The starting design is an antibody Fv set against a pterin-binding domain-containing protein from Aquificaceae; the target sequence may be just one domain of that protein.

Target: MIEEKDLKEGKEFLILGYESENNPVVQKLKSMGLKEGKRVRILMKNGRVYLLKVDNTRIVIDKNLFQLLKKEVH

Starting design: VH: EVQLQQSGAELVRAGSSVKMSCKASGYDFTGDLMNWVKQRPGQGLEWIGYILVGYSLAKYNEKFKGKTTLTVDKSSSTAYMQLRSLTSEDSAVYFCARDLLNRKQPILDYWGQGTTLTVSS VL: DISMTQGTSSLSARLGDRVTISCRASQDIDKQVNWYQQKPDGTVSLLIYYSSNLHSGVPSRFSGSGSGTDYSLTISTLEQEDIATYFCQQGHREPLTFGGGTKLEIK

Predicted starting complex, target first:
């Protein structure tokens, strides 16, 4: 179980999957590189958006989309 | 096509502040990051920070936190950097550089021409 | 912070020579290295990104290679317009950091 306060700027997490695989937006997020098994670093955030780094790509998603990710903090 | 046009050279007194600009054209200014880089003779290049333009959200190299403020004016496609409490150590050439989001694109793929700052005592 | 070391600060070579400029990271950066050229007039341009990808419009005589901590930029056949200072830069972790630069001159 991951709480929002535990996912601060500079933290990394492993993508375990998505809360709903049937959501069409999930396929879009996967195509951008946010796939199960990928390590993601949080570069910036505020109450509305997250700037994420996965591989050599940086991606902006809103908080609602970020919450669809199942995450494991290491 | 893509152009980053920086404001002209500045000569300012120690202890004052300066604000320099970087006007973007030829691409969607609000879709990417804008970085700032400092170059002193003999000290190479130092990353100051970047701003997520669409959200006016800045992040700084810890070394420059408190010295620097990054802002944008989306309506004029212009990024700004303010330096405060100037000392001779701030005398340098400052570059803005574009940084693409959401694509496998290079970091800092287009640079402005640089703004020379000279701080006099 | 990840430090980037360019072991040679100045390099002289003849027109037509093969020139290699080295860059070493203080830790593994997973090929997340870029190379920049700064001309004598101060103009900075991207040459290579992600270790080995040639940026659009850059002559094919430029190439990059490396992995882990060791990276290099190669100019296969040196030309007069290649007089410049070359910087490596890592993008693996913030703060972004640059090598000290290698000034290339024609002798």
């Amino acid at each position: 179980m991951i709480e929002e306060k535990d996912l601060k700027e500079g933290k990394e997490f492993l993508i375990l999957g998505y809360e709903s695989e049937n959501n069409p937006v999930v396929q879009k997020l996967k195509s951008m590189g946010l796939k199960e098994g990928k390590r993601v670093r949080i570069l910036m955030k505020n109450g509305r958006v997250y700037l994420l780094k996965v591989d050599n790509t940086r991606i902006v998603i809103d908080k609602n989309l970020f919450q669809l990710l199942k995450k494991e903090v290491h | 096509e893509v152009q980053l046009q920086q404001s002209g050279a500045e000569l300012v007194r120690a202890g004052s502040s300066v604000k320099m600009s970087c006007k973007a054209s030829g691409y969607d200014f609000t879709g990417d990051l804008m970085n700032w880089v400092k170059q002193r003779p003999g000290q190479g290049l130092e990353w100051i920070g970047y701003i997520l333009v669409g959200y006016s959200l800045a992040k700084y190299n810890e070394k420059f936190k408190g010295k620097t403020t990054l802002t944008v004016d989306k309506s004029s496609s212009t990024a700004y950097m303010q330096l405060r409490s100037l000392t001779s150590e701030d005398s340098a050439v400052y570059f803005c550089a574009r940084d693409l989001l959401n694509r496998k694109q290079p970091i800092l793929d287009y640079w402005g021409q640089g703004t020379t700052l000279t701080v006099s005592s | 912070d990840i430090s980037m070391t360019q072991g040679t600060s100045s390099l002289s070579a003849r027109l037509g020579d093969r020139v290699t400029i080295s860059c070493r990271a203080s830790q593994d950066i997973d090929k997340q290295v870029n190379w920049y050229q700064q001309k004598p007039d101060g103009t900075v341009s991207l040459l290579i990104y992600y270790s080995s990808n040639l940026h659009s419009g850059v002559p094919s005589r430029f190439s990059g290679s490396g992995s882990g901590t060791d990276y290099s930029l190669t100019i296969s056949t040196l030309e007069q317009e290649d007089i410049a200072t070359y910087f490596c830069q890592q993008g693996h972790r913030e703060p972004l950091t640059f090598g000290g630069g290698t000034k290339l001159e024609i002798k």

All structures and binding changes here come from computation, and none is measured in the lab. Numbering runs sequentially along each chain. Binder residues are marked HC (heavy chain) or LC (light chain), and unmarked residues belong to the target.

The Fv sits on a surface made mostly of strands. In CDR-H2, HC Tyr50, Leu52, Tyr55 and Leu57 cover a largely hydrophobic patch of Met44, Val49, Leu51 and Val60, while HC Lys59 hydrogen-bonds to the Leu43 backbone. CDR-H3 gathers around Arg58: HC Asp99 forms a salt bridge with it, HC Leu101 leans on it, and HC Asn102 pairs with its backbone. The light chain meets the polar Glu12, Arg41, Lys53 and Asn56. Each variant is compared with the reference, the best design up to that point.

The binder with HC D99E is predicted to be comparable to the reference. The longer acid keeps the salt bridge to Arg58 and also packs against it, while HC Leu52 leaves Val60 and LC Gly91 loses its bond to Lys53. Either acid seems to serve, and the aspartate stays.

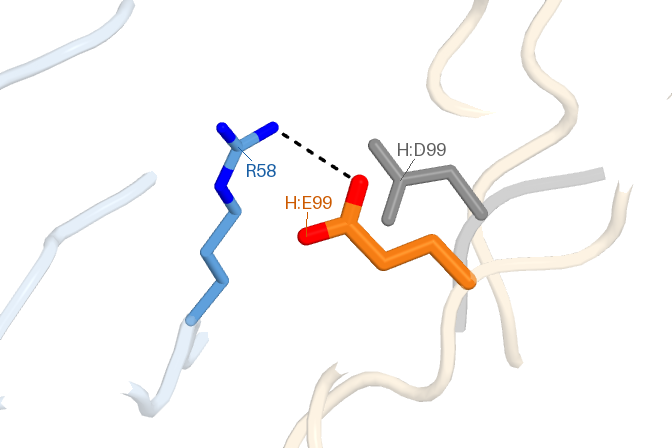
HC D99E beside target Arg58, with the old side chain gray, the new one orange and target residues blue. Throughout, dashed lines are the polar contacts of just the one model drawn; the discussion ignores those that don't recur across predictions.

With HC L33P in place, predicted binding falls. HC Leu33, in CDR-H1, only grazes Leu51 and Arg58, yet the proline variant has no reliable pose. Proline may distort the backbone here, though no contacts are available to confirm that.

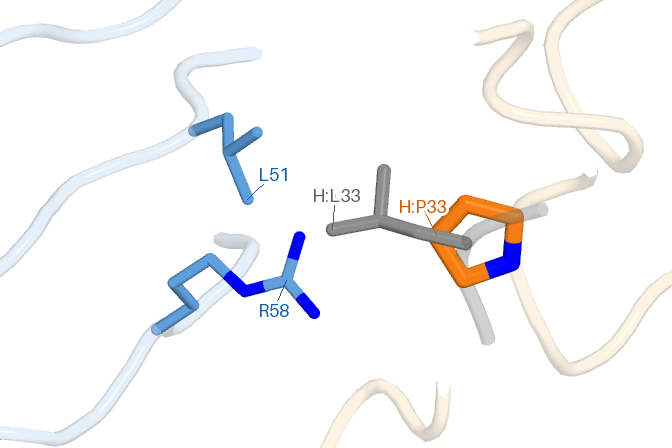
HC L33P with target Leu51 and Arg58.

HC L33D is classed as strongly affinity-reducing in the prediction, again without a dependable pose. An acid near Arg58 might look attractive, but it also puts a charge beside Leu51. The leucine may matter more for shaping the binding site than its light contacts suggest.

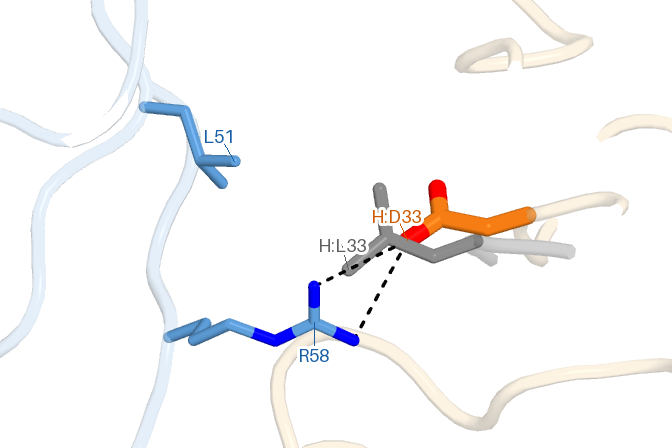
HC L33D with target Leu51 and Arg58.

The LC S51A variant is expected to leave the binder about as able to bind. Neither side chain has a steady target contact at this CDR-L2 position. HC Leu100 and Pro106 pick up contacts with Arg58, to no evident benefit, and the edit is not kept.

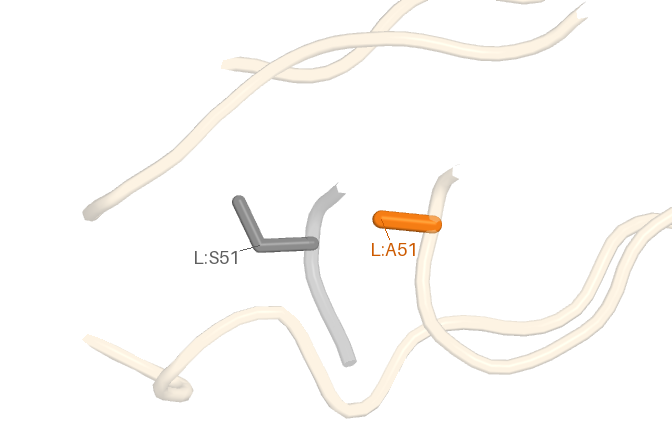
LC S51A, with no target residue close enough to draw.

The binder with HC K104I is modelled as roughly a match for the reference. The CDR-H3 lysine only brushes Thr57, whereas isoleucine rests on Asn56. HC Gln105 gains a backbone bond to Asn56 and HC Tyr50 loses Leu51. The position appears tolerant of this swap, and the reference is unchanged.

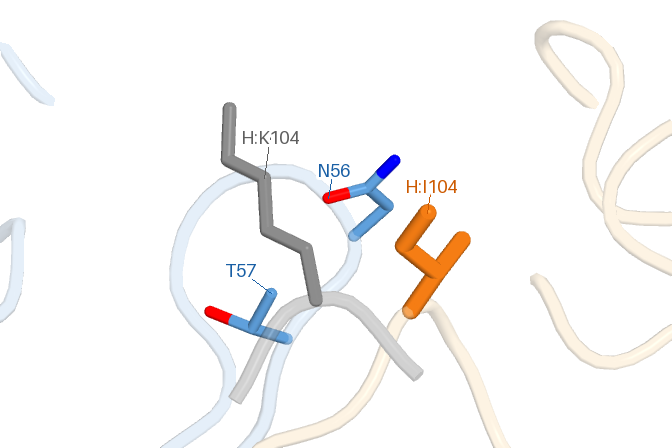
HC K104I with target Asn56 and Thr57.

With HC Y50E, computed binding drops. The tyrosine spans Met44 and Leu51, but glutamate reaches only Met44, and HC Asn102 loses its backbone pairing with Arg58. A charged group is probably a poor substitute for a ring on this greasy surface.

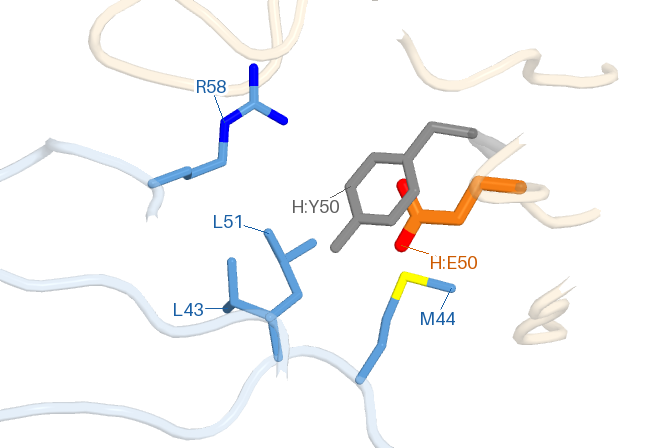
HC Y50E with target Leu43, Met44, Leu51 and Arg58.

The combination of HC L57I, HC K59N and LC R93K is predicted to be sharply affinity-reducing. It alters the packing on Met44 and Asn46, the side chain that bonds to the Leu43 backbone, and the salt-bridge partner of Glu12. No trustworthy pose emerges, so the loss cannot be traced to any one edit.

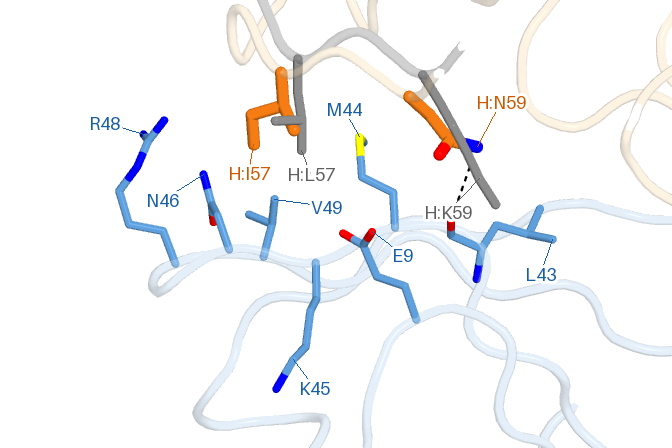
HC L57I and K59N with target Glu9 and the stretch around Leu43, Met44 and Asn46.

The variant with HC L52R, N102Q and K104Y is expected to be far less able to bind. It puts a charge where leucine meets Val60, lengthens the residue paired with Arg58, and adds a ring near Thr57. The charge is a plausible culprit, but the pose is uncertain and the edits are not separated.

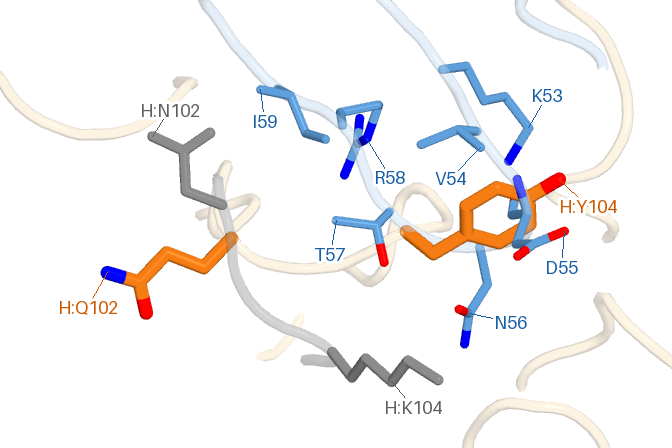
HC K104Y and N102Q laid onto the reference pose, with target Lys53 through Ile59.

The binder with HC K59W is a weaker predicted hit than the reference. Tryptophan lies against Leu43 and Met44 but gives up the lysine's hydrogen bond to the Leu43 backbone. HC Tyr50 also slips off Leu51, and LC Tyr50 off Asn56. The added bulk apparently does not make up for these losses.

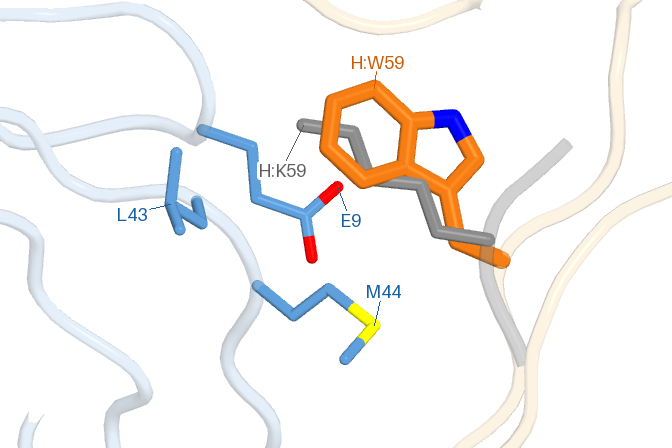
HC K59W with target Glu9, Leu43 and Met44.

With HC Y50L, L57R and D99W together, modelled binding declines. HC Leu50 and Arg57 make only glancing contact with Met44, where their predecessors pack against it. HC Trp99 stacks against Arg58 but cannot form the salt bridge. Any of these could contribute, and a new salt bridge from HC Lys59 to Glu9 does not rescue the variant.

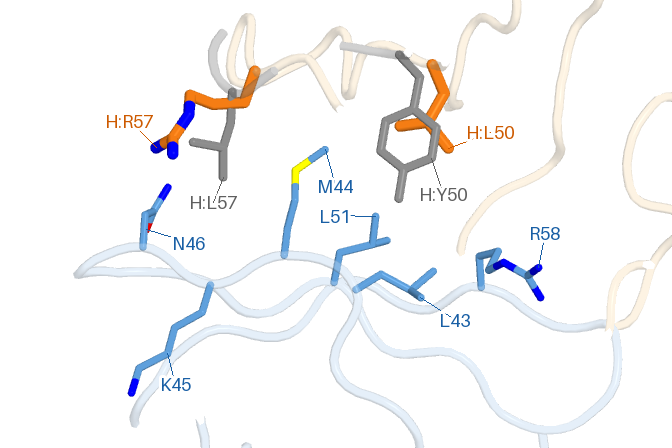
HC Y50L and L57R with target Leu43 through Asn46, Leu51 and Arg58.

HC D99R comes out as heavily affinity-reducing in the prediction, with no settled pose. It replaces the acidic partner of Arg58 with a like charge. Since glutamate is tolerated here, the likely lesson is that charge matters more than exact length.

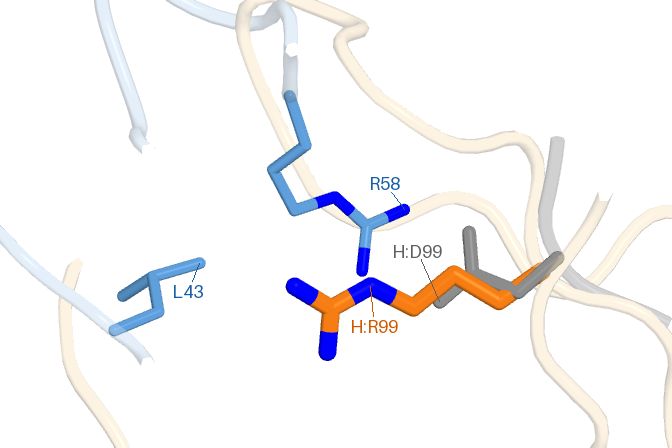
HC D99R laid onto the reference pose, with target Leu43 and Arg58.

The variant with HC L52I, HC L101F and LC Y50F is predicted to be much less able to bind. These residues originally rest on Val60, Arg58 and Asn56, respectively. Each swap looks mild, yet together they leave no credible pose, and the contacts cannot say why.

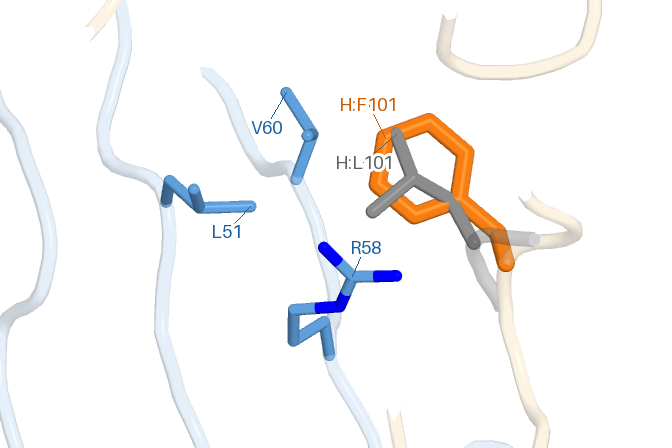
HC L101F with target Leu51, Arg58 and Val60.

The binder with HC Y50W, HC L101M and LC Y50T is computed to be weaker than the reference. HC Met101 extends from Arg58 to Leu51, Ile59 and Val60. However, HC Trp50 trades Leu51 for Leu43, LC Thr50 has no steady contact, and HC Asn102 loses its pairing with Arg58. Wider packing at one position does not secure a gain overall.

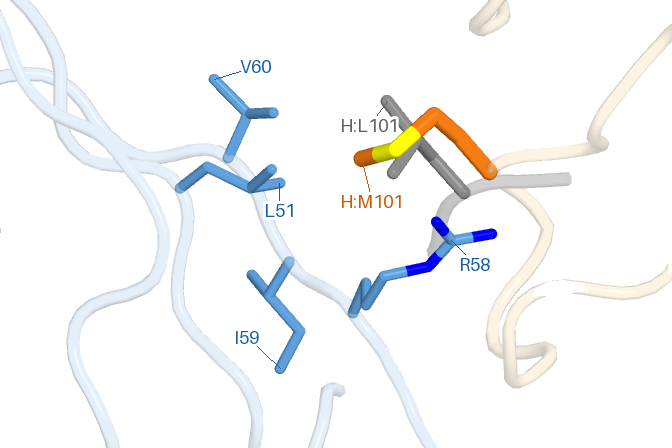
HC L101M with target Leu51, Arg58, Ile59 and Val60.

With HC L57M, predicted binding rises. Methionine keeps the leucine's contacts with Met44 and Asn46 and adds Lys45 and Val49, probably because a longer, unbranched chain can follow the surface. CDR-H3 gains backbone bonds from HC Leu100 to Arg58 and from HC Gln105 to Asn56, although HC Tyr50 loses Leu51. This variant becomes the reference.

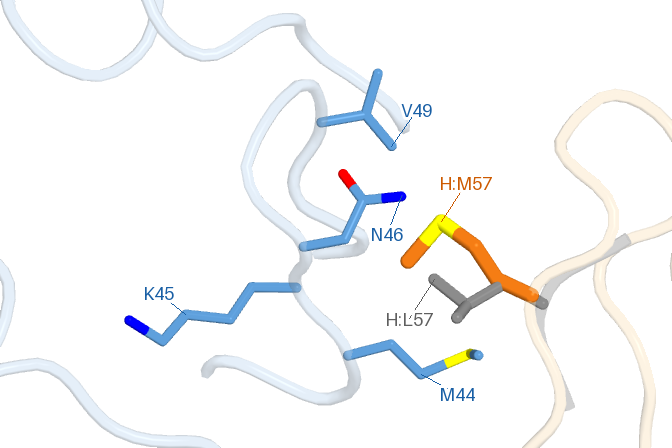
HC L57M with target Met44, Lys45, Asn46 and Val49.

Added to that design, HC N102Y, LC Q32E and LC R93Y are together predicted to be affinity-enhancing. HC Asn102 has no steady contact in the current reference, whereas tyrosine pairs with the Arg58 backbone and packs on Ile59. LC Glu32 turns a hydrogen bond with Lys53 into a salt bridge and still holds Asn56. LC Tyr93 gives up the salt bridge to Glu12 but stays against Arg41, without the arginine's like charge. Better charge matching and packing may both help, and all three edits carry forward.

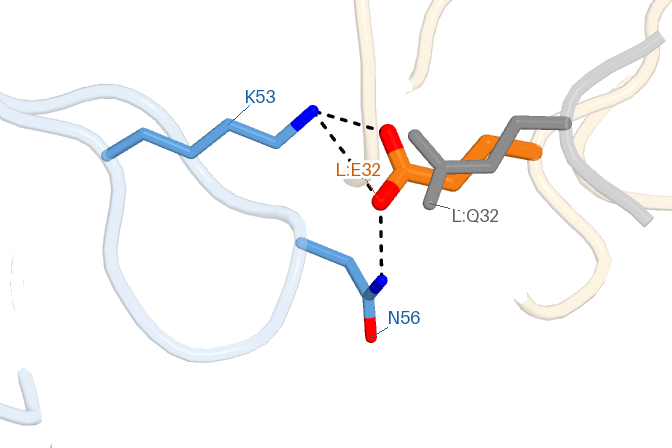
LC Q32E with target Lys53 and Asn56.

The variant adding HC R103I, HC Q105G and LC H92D is expected to be better able to bind. Contacts at the edited positions do not explain this. HC Ile103 still only skims Asn56 through Arg58, HC Gly105 keeps the backbone bond to Asn56, and LC Asp92 keeps those to Arg41 and Lys53. Elsewhere, HC Tyr50 regains Leu51, HC Tyr102 bonds to the Val60 backbone, and LC Tyr93 bonds to Glu12. A less positive binder may suit this basic surface. The variant is the new reference.

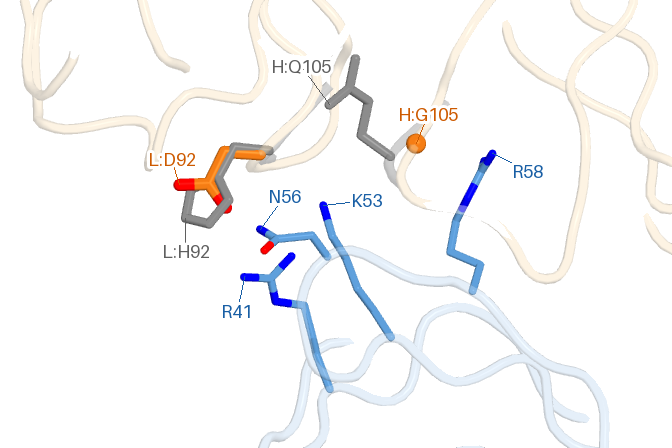
LC H92D and HC Q105G with target Arg41, Lys53, Asn56 and Arg58.

The binder with HC Y55G, I103L and P106I is a far weaker predicted hit than that reference. Glycine removes the ring covering Val49 and Val60, while HC Leu103 and Ile106 make much the same contacts as before. Neighbouring contacts with Met44, Leu51 and the Val60 backbone also disappear. The missing ring is the likeliest cause, though it is not tested alone.

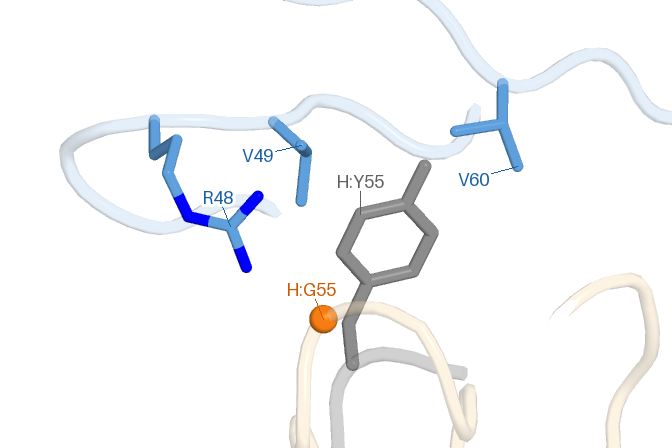
HC Y55G with target Arg48, Val49 and Val60.

With HC L33Y, HC A58P and LC D30G, computed binding falls steeply. HC Tyr33 packs against Leu51 and Arg58, but HC Leu101 moves from Arg58 to Val60 and HC Leu52 loses Val60, which suggests crowding. HC Pro58, like the alanine, hardly meets Met44, and LC Gly30 loses the aspartate's hydrogen bond to Asn56. The blame cannot be divided among them.

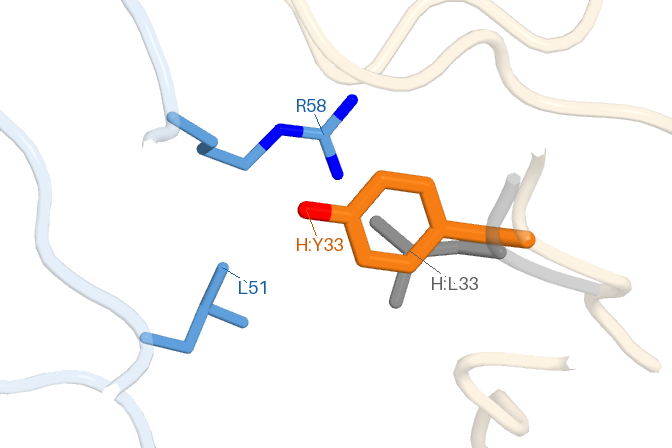
HC L33Y with target Leu51 and Arg58.

The best design overall carries HC L57M, N102Y, R103I and Q105G, with LC Q32E, H92D and R93Y. It is predicted to bind far better than the starting design, and its interface is modelled with confidence.

Final design: VH: EVQLQQSGAELVRAGSSVKMSCKASGYDFTGDLMNWVKQRPGQGLEWIGYILVGYSMAKYNEKFKGKTTLTVDKSSSTAYMQLRSLTSEDSAVYFCARDLLYIKGPILDYWGQGTTLTVSS VL: DISMTQGTSSLSARLGDRVTISCRASQDIDKEVNWYQQKPDGTVSLLIYYSSNLHSGVPSRFSGSGSGTDYSLTISTLEQEDIATYFCQQGDYEPLTFGGGTKLEIK

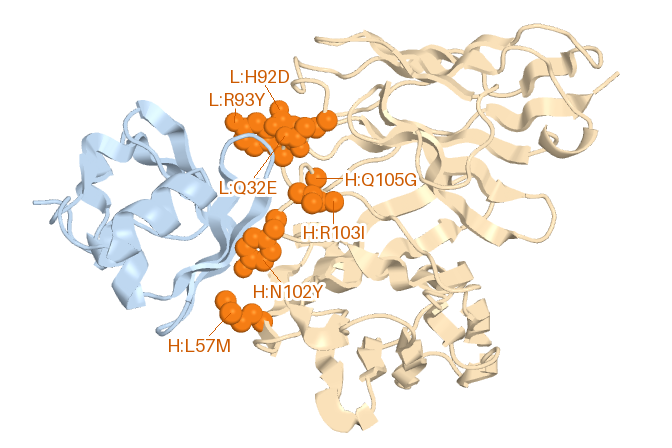
The final complex, with the target pale blue, the binder pale orange and the side chains that differ from the start as orange spheres.

For this target, the predictions favor hydrophobic cover from CDR-H2 over Met44, Val49, Leu51 and Val60: tyrosines at HC 50 and 55, leucine at HC 52 and a flexible methionine at HC 57, the only gain tied to a single edit. Lysine at HC 59 supplies the bond to the Leu43 backbone. At Arg58 they favor an acid at HC 99, packing from HC Leu101 and Pro106, and backbone pairing from HC Tyr102, which also covers Ile59. On the polar side they favor an acid at LC 32 for Lys53, hydrogen-bonding side chains at LC 30 and 50 for Asn56, and a neutral ring at LC 93 between Arg41 and Glu12, though these preferences rest on grouped edits.

The predictions disfavor a positive charge facing Arg58, an acid at HC 50, tryptophan at HC 59, and proline or aspartate at HC 33. Variants that remove the CDR-H2 rings or replace HC Leu33 all score below their reference, even when they make new contacts.